A binder for this site on thioredoxin has to cover a largely nonpolar patch, made of proline, methionine and aromatic side chains, while accommodating the charged groups at its edges. Burying greasy surface is generally favorable, but taking water away from a charge is costly unless a partner replaces it.

The target sequence is: MAHQLTDADFAEKTAKGHVLIDLYADWCGPCKMMAPIIDEISQEYEGKIAVYKLDVDQNQETPGKFGVSSIPVLVFMNDGEEVGRAVGFQSKDDLEDKFKELGWL

The starting binder is: GLERLRRRIYETMKKIMEENGLEVIDEKEFMDALRKIKDPAELRNLKRMLKYLRKSGFSTEEKADILRDIIRQVLAMLLQ

Co-folded model of the target and the binder:
């Protein structure tokens, strides 16, 4: 299961390594559809890519920093810096293609 | 073009609704909403999302909930 990320621990949890962040809300149908995909990615890439989920209803500071106005959005971070993002629904293949593009595989 | 992509989106949504015993929404209203979406990338993402949902192992109830949220978001375009 992908771990929860909050505004309070964002900086600590994303400071180092390859980090994938799923920005979601419970009312978001496409986000619900992606949830099992995100969990699968988290398990498959354990130790290579840290995968987090951030609830935008409970954590408003982080989405504001990234200028996120719609969800789902996936943010790709490397050593504390955003290196990419994907807007809208993403399949497992979409995410793995992005990992290859970023050199994370 | 874009109108053919919009039609494929509607047909996929309709199939999901029919396959899961849901009442199919008005074609004109949904197509009018899709015409508010100008970005081809958004339309392609919507099509891919619906194709994934159709083939998924989600229950009928789960598919209905997800689809209602997707439809609500698309129809909201008519208010913009």
């Amino acid at each position: 299961m992908a771990h929860q990320l909050t505004d309070a621990d964002f900086a600590e949890k994303t400071a180092k390594g390859h980090v994938l962040i799923d920005l979601y809300a419970d009312w978001c149908g496409p986000c619900k559809m992606m949830a099992p995909i995100i969990d699968e990615i988290s398990q498959e890439y354990e130790g290579k890519i840290a995968v987090y989920k951030l609830d935008v209803d409970q954590n408003q500071e982080t989405p504001g920093k990234f200028g996120v106005s719609s969800i789902p959005v996936l943010v790709f971070m490397n050593d504390g810096e955003e290196v990419g993002r994907a807007v809208g629904f993403q399949s497992k293949d979409d995410l793995e293609d992005k990992f290859k593009e970023l050199g994370w595989l | 073009g874009l109108e053919r992509l919009r039609r494929r989106i509607y047909e996929t949504m309709k199939k999901i609704m029919e396959e899961n015993g849901l009442e199919v929404i008005d074609e004109k209203e949904f197509m009018d909403a899709l015409r508010k979406i100008k970005d081809p990338a958004e339309l392609r993402n919507l099509k891919r999302m619906l194709k994934y949902l159709r083939k998924s192992g989600f229950s009928t109830e789960e598919k209905a909930d997800i689809l209602r949220d997707i439809i609500r978001q698309v129809l909201a375009m008519l208010l913009q």

All structures and binding effects here are predicted by computer, and none is measured. At the outset, the binder's third and fourth helices lie across target Gly29, Pro30, Met33 and Phe89, with salt bridges to target Lys32 and Asp94. Each round modifies the best design so far, called the reference, and is compared with it.

The first round makes R48K in helix 3, where binder Arg48 forms the salt bridge with target Asp94. Once it is made, the binder is predicted to grip more tightly than the reference does. Lysine keeps the bridge and also rests against target Phe89, which may explain the gain, although binder Asp69 loses its bridge to target Lys32. The substitution is kept.

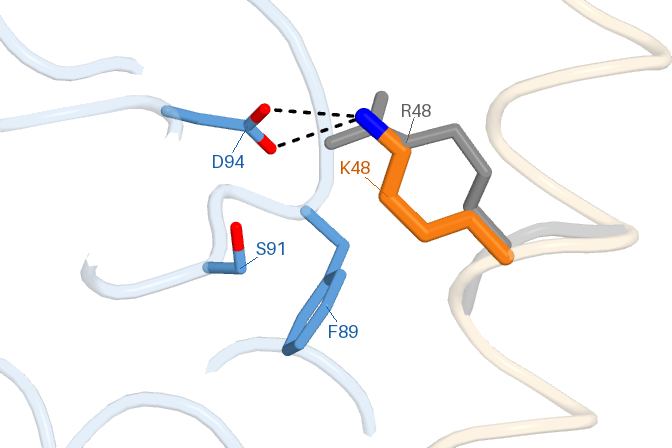
R48K near target Phe89, Ser91 and Asp94, with the old side chain gray, the new one orange and target residues blue. In every panel, a dashed line is a polar contact in that particular model; some don't hold up in repeat predictions, and the text doesn't count them.

Next comes I66T in helix 4, where binder Ile66 touches target Gly29, Lys32 and Met33. Carrying threonine, the binder is expected to bind less readily. Only the Gly29 contact survives, probably because a shorter, more polar side chain covers this surface poorly. Ile66 stays.

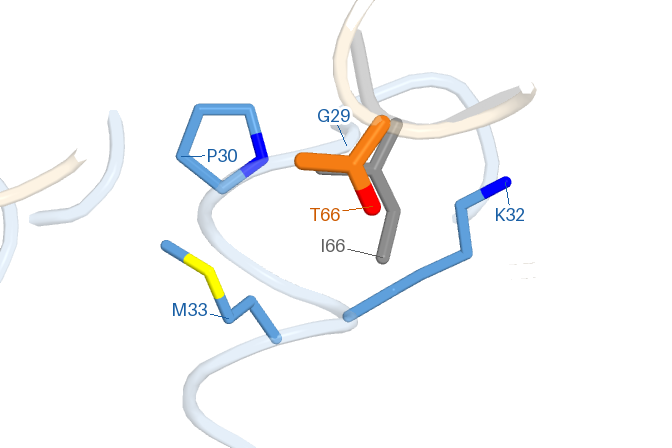
I66T beside target Gly29, Pro30, Lys32 and Met33.

In K15A+L46W+L53M, binder Lys15 and Leu46 have no steady target contact, while Leu53 sits against target Met33. The combination renders the modelled binder stickier. Met53 keeps that contact, Ala15 and Trp46 make no steady ones, and binder Asp69 shifts from target Gly29 toward Trp27 and Lys32. No single substitution can take the credit, and all three are carried forward.

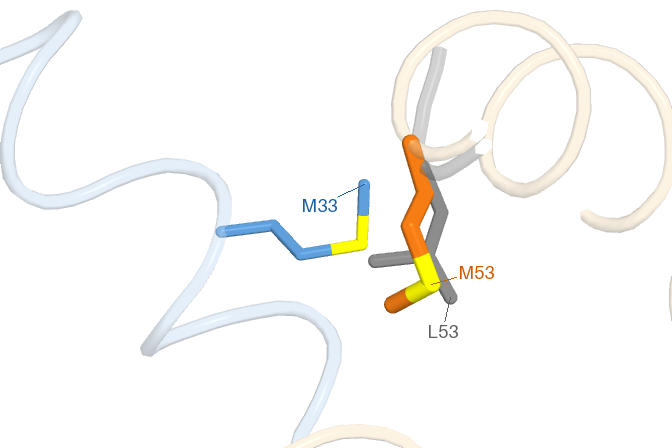
L53M beside target Met33.

W46T+I70A replaces binder Trp46, still without a steady contact, and Ile70, which lies on target Gly29 and Pro30. Predicted binding worsens sharply, and no reliable arrangement of the complex emerges. Both changes remove nonpolar bulk, which may support the interface or the binder's fold. Neither is kept.

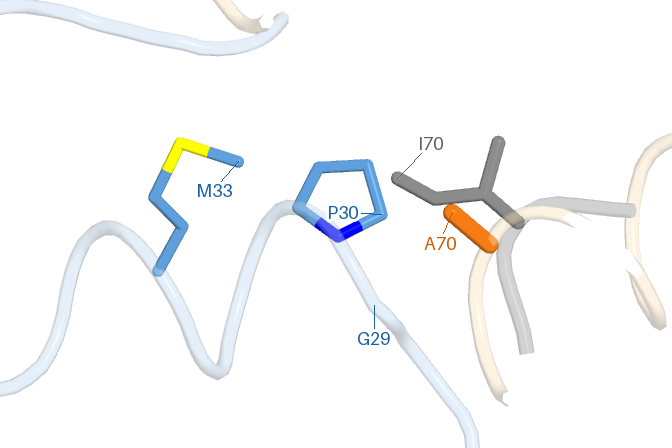
I70A near target Gly29, Pro30 and Met33.

F58L+D69A alters binder Phe58, a loop residue on target Met33 and Pro36, and Asp69, which touches target Trp27 and pairs with Lys32. With both in place, the computed grip is tighter. Leu58 holds Met33 and Ala69 lies against Lys32, while binder Trp46 now reaches target Pro30 and binder Tyr52 reaches target Ser91. Smaller side chains may let the helices settle more snugly, and the salt bridge from position 69 appears dispensable. This becomes the reference.

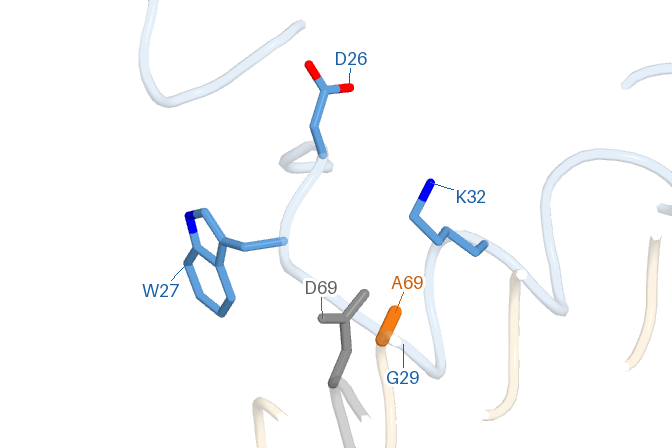
D69A near target Asp26, Trp27, Gly29 and Lys32.

The next round is K48Y+Y52F+I70G+Q73I. Binder Lys48 pairs with target Asp94, and binder Tyr52 spans target Met33, Ile37, Phe89 and Ser91. In helix 4, Ile70 touches target Gly29, while Gln73 meets target Trp27 and hydrogen-bonds to the Gly29 backbone. So altered, the binder is predicted to bind far less readily, with no dependable pose. Losing the charge pair and hydrogen bond could contribute, as could placing flexible glycine in a helix. The set is dropped.

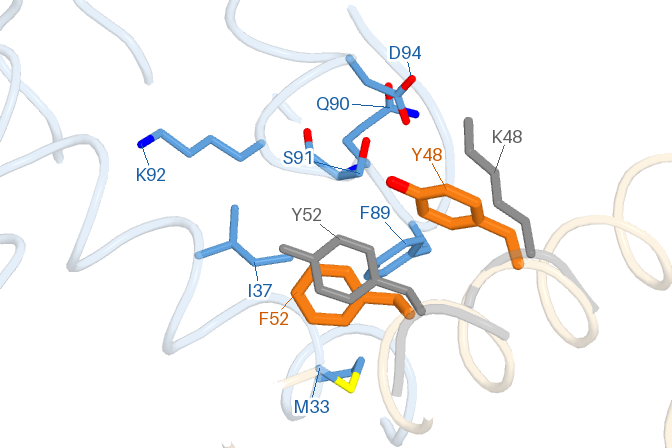
Y52F and K48Y overlaid on the earlier pose, near target Met33, Ile37, Phe89 and Asp94.

Y52V+M53L changes binder Tyr52, with that same broad footprint, and Met53, its neighbor on target Met33. The pair makes the binder much less sticky in the model. Val52 retains target Met33 and Phe89 but misses Ile37 and Ser91, and binder Leu58 slips off Met33. Leu53 keeps its contact and was present at the start, so valine's short reach is the likelier cause. The reference stands.

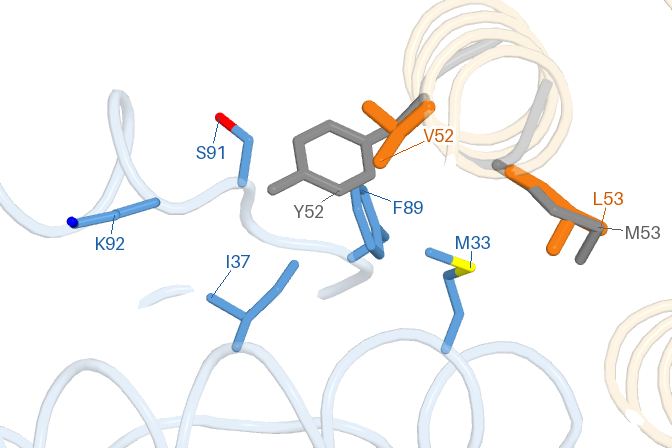
Y52V and M53L near target Met33, Ile37, Phe89 and Ser91.

N45L+K48Y+Y52H+I70K involves binder Asn45, which touches target Gly88 and Phe89 and hydrogen-bonds to the Phe89 backbone. It also replaces the binder's Lys48 (on Asp94), Tyr52 (on the Met33 patch) and Ile70 (on Gly29). Computed binding falls steeply, leaving no trustworthy complex. Leucine's side chain cannot hydrogen-bond and lysine puts charge in a nonpolar spot, but the causes cannot be separated. All four are discarded.

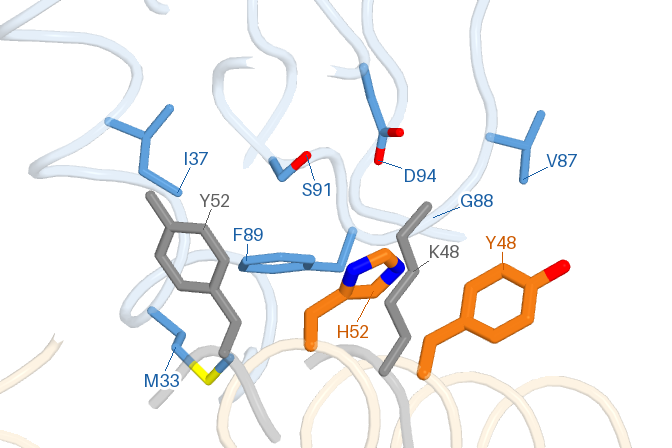
Y52H and K48Y near target Met33, Ile37, Phe89 and Asp94.

In A69E+Q73Y, binder Ala69 starts against target Lys32, and Gln73 against target Trp27 and the Gly29 backbone. Once these are swapped, the predicted grip is far looser. Glu69 touches Lys32 without forming a salt bridge, and the bridge that binder Asp65 had made to that lysine disappears. Tyr73 contacts Trp27 and Pro30 but lacks the hydrogen bond. The lost polar pairings plausibly outweigh the added packing, and the pair is set aside.

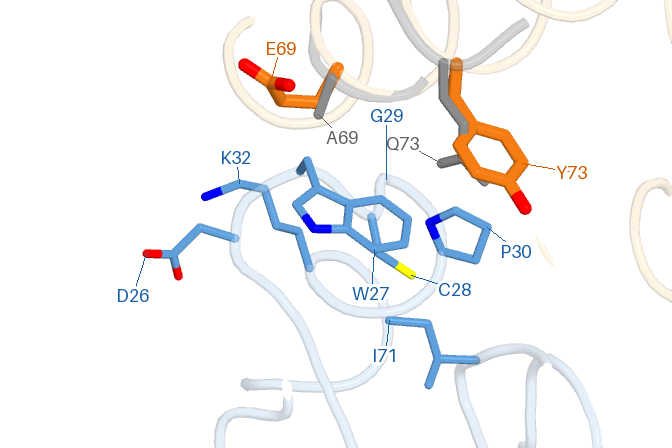
Q73Y and A69E near target Trp27, Gly29, Pro30 and Lys32.

L5I+A33G+K38E+R44L changes binder residues in helices 1 to 3 and a loop, none in steady contact with the target. The resulting binder is expected to bind more readily. The new residues make no steady contacts either, so the interface offers no explanation, though an effect on fold or overall charge is possible. All four are kept.

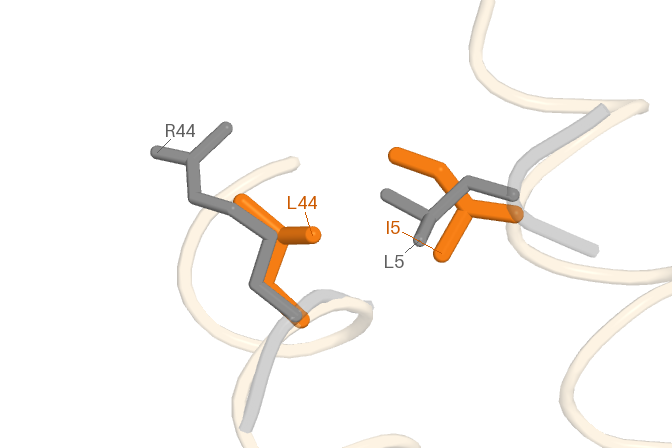
L5I and R44L, with no target residue close enough to draw.

T12I+M13L+I25P+E62I likewise alters binder positions with no lasting target contact, in helix 1, a loop and helix 4. It renders the binder stickier by prediction. Contacts again leave this unexplained, although proline can stiffen a loop and isoleucine might improve internal packing. This design takes over as the reference.

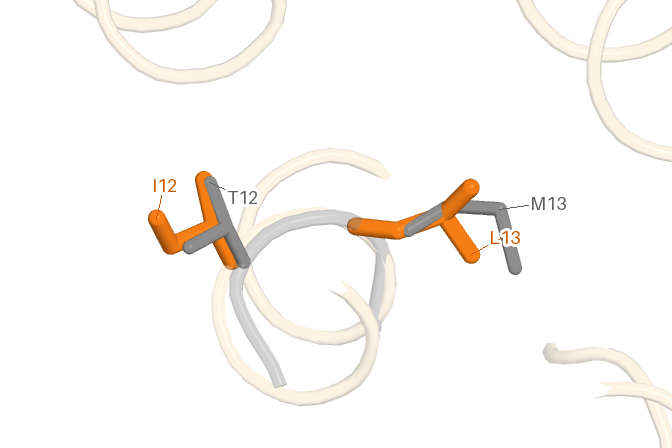
T12I and M13L, with no target residue within drawing range.

W46Q acts alone on binder Trp46, which now rests on target Pro30. Modelled binding worsens greatly, and the binder finds no convincing placement. Aromatic rings stack well on proline, and glutamine is a poor replacement. Since the original leucine allowed a complex, the need may be for nonpolar bulk in general. Trp46 remains.

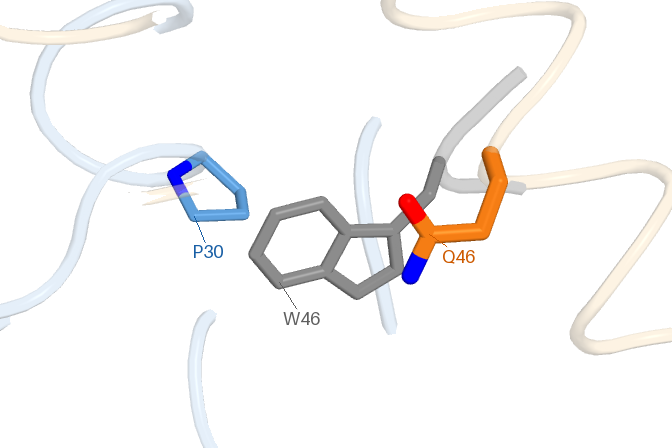
W46Q beside target Pro30.

In M49G+D65N+I66A, binder Met49 begins among target Pro30, Met33 and Phe89, binder Asp65 pairs with target Lys32, and binder Ile66 covers Lys32 and Met33. With these changes, the binder is computed to hold on far more loosely. Gly49 and Ala66 only graze the target, Asn65 has no steady contact, and binder Tyr52 and Leu58 both lose Met33. Binder Trp46 gains contacts, but apparently cannot make up for a hollowed center and a missing charge. The changes are not retained.

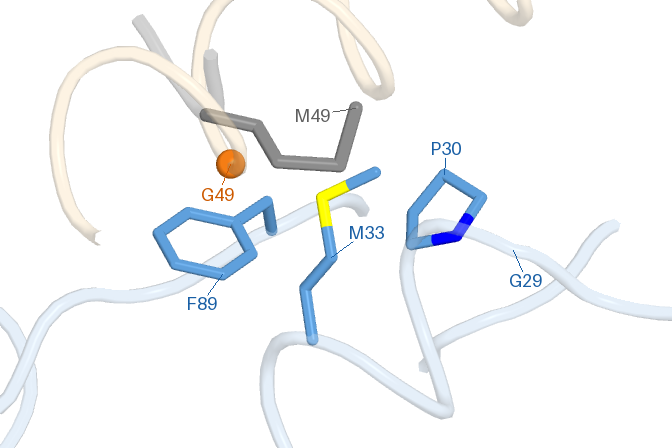
M49G near target Gly29, Pro30, Met33 and Phe89.

N45D+K48I+Y52L+I66K replaces the binder's partners for the target's Phe89 backbone (Asn45), Asp94 (Lys48), Met33 and Ile37 (Tyr52), and Lys32 and Met33 (Ile66). The variant is predicted to bind much less readily and has no credible pose. Asp94 loses its countercharge and Lys66 may repel target Lys32, though neither effect is isolated. The reference is unchanged.

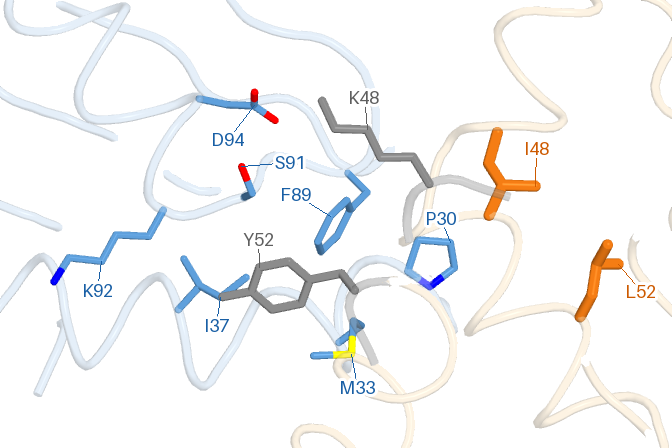
Y52L and K48I overlaid on the earlier pose, near target Met33, Ile37, Phe89 and Asp94.

M53F+L58W+I66D+A69S changes binder Met53, Leu58 and Ile66, which all touch target Met33, and Ala69, on target Lys32. Leu58 also reaches target Pro36 by now. The set leaves the binder far less sticky in the prediction, with its placement uncertain. Larger rings may crowd Met33, while aspartate would bury a charge beside it. None is adopted.

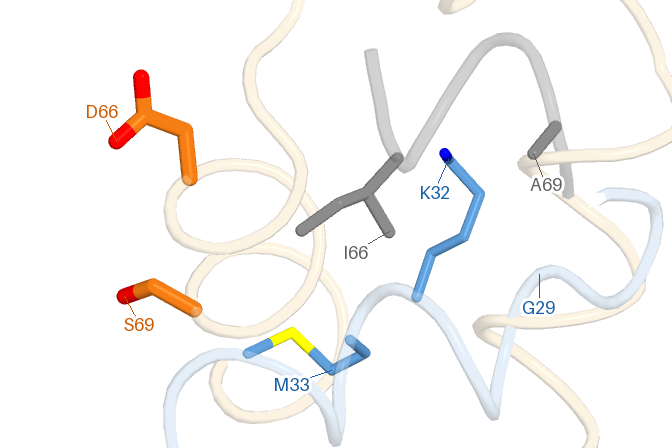
I66D and A69S overlaid on the earlier pose, near target Gly29, Lys32 and Met33.

K48I+I66F replaces binder Lys48, paired with target Asp94, and Ile66, against target Lys32 and Met33. Expected binding drops sharply, and no pose is well supported. Isoleucine cannot form the salt bridge, and phenylalanine may be too bulky for its place. Either could be responsible, and both are dropped.

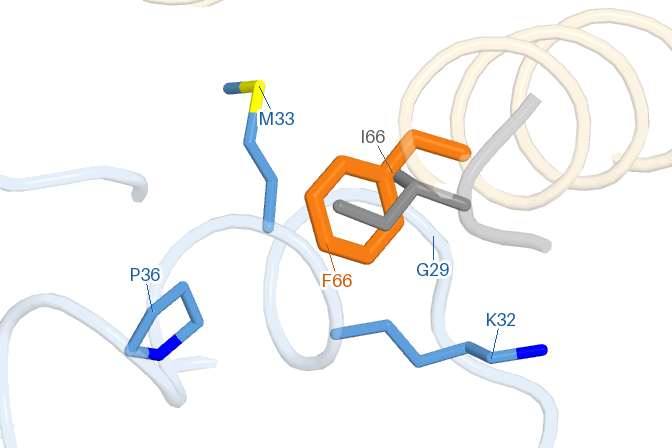
I66F near target Gly29, Lys32, Met33 and Pro36.

The best design overall is the reference reached with T12I+M13L+I25P+E62I, which also carries R48K, K15A+L46W+L53M, F58L+D69A and L5I+A33G+K38E+R44L. It is predicted to bind far better than the start, through a confidently modelled interface.

Its sequence is: GLERIRRRIYEILKAIMEENGLEVPDEKEFMDGLRKIEDPAELLNWKKMLKYMRKSGLSTEIKADILRAIIRQVLAMLLQ

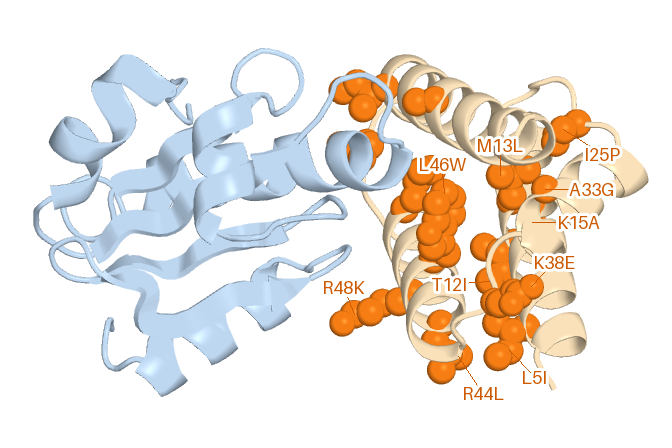
The whole final complex, with the target pale blue, the binder pale orange and side chains that differ from the start as orange spheres.

The predictions favor a binder that surrounds target Met33 with fitted, largely nonpolar side chains: Met49, Tyr52, Met53, Leu58 and Ile66. Tyr52 also supplies the reach to target Ile37, Phe89 and Ser91, while binder Trp46 and Ile70 cover target Pro30 and Gly29. At the rim, the favored design pairs Lys48 with target Asp94 and Asp65 with target Lys32, keeps position 69 small, and uses the amides of Asn45 and Gln73 to hydrogen-bond to the target backbone.

The predictions argue most directly against smaller, polar replacements at binder positions 46 and 66, each tested alone. Evidence from combined substitutions also suggests avoiding shortened side chains at 49, 52 and 70, extra charge or oversized rings near target Met33, and the loss of polar partners along the rim.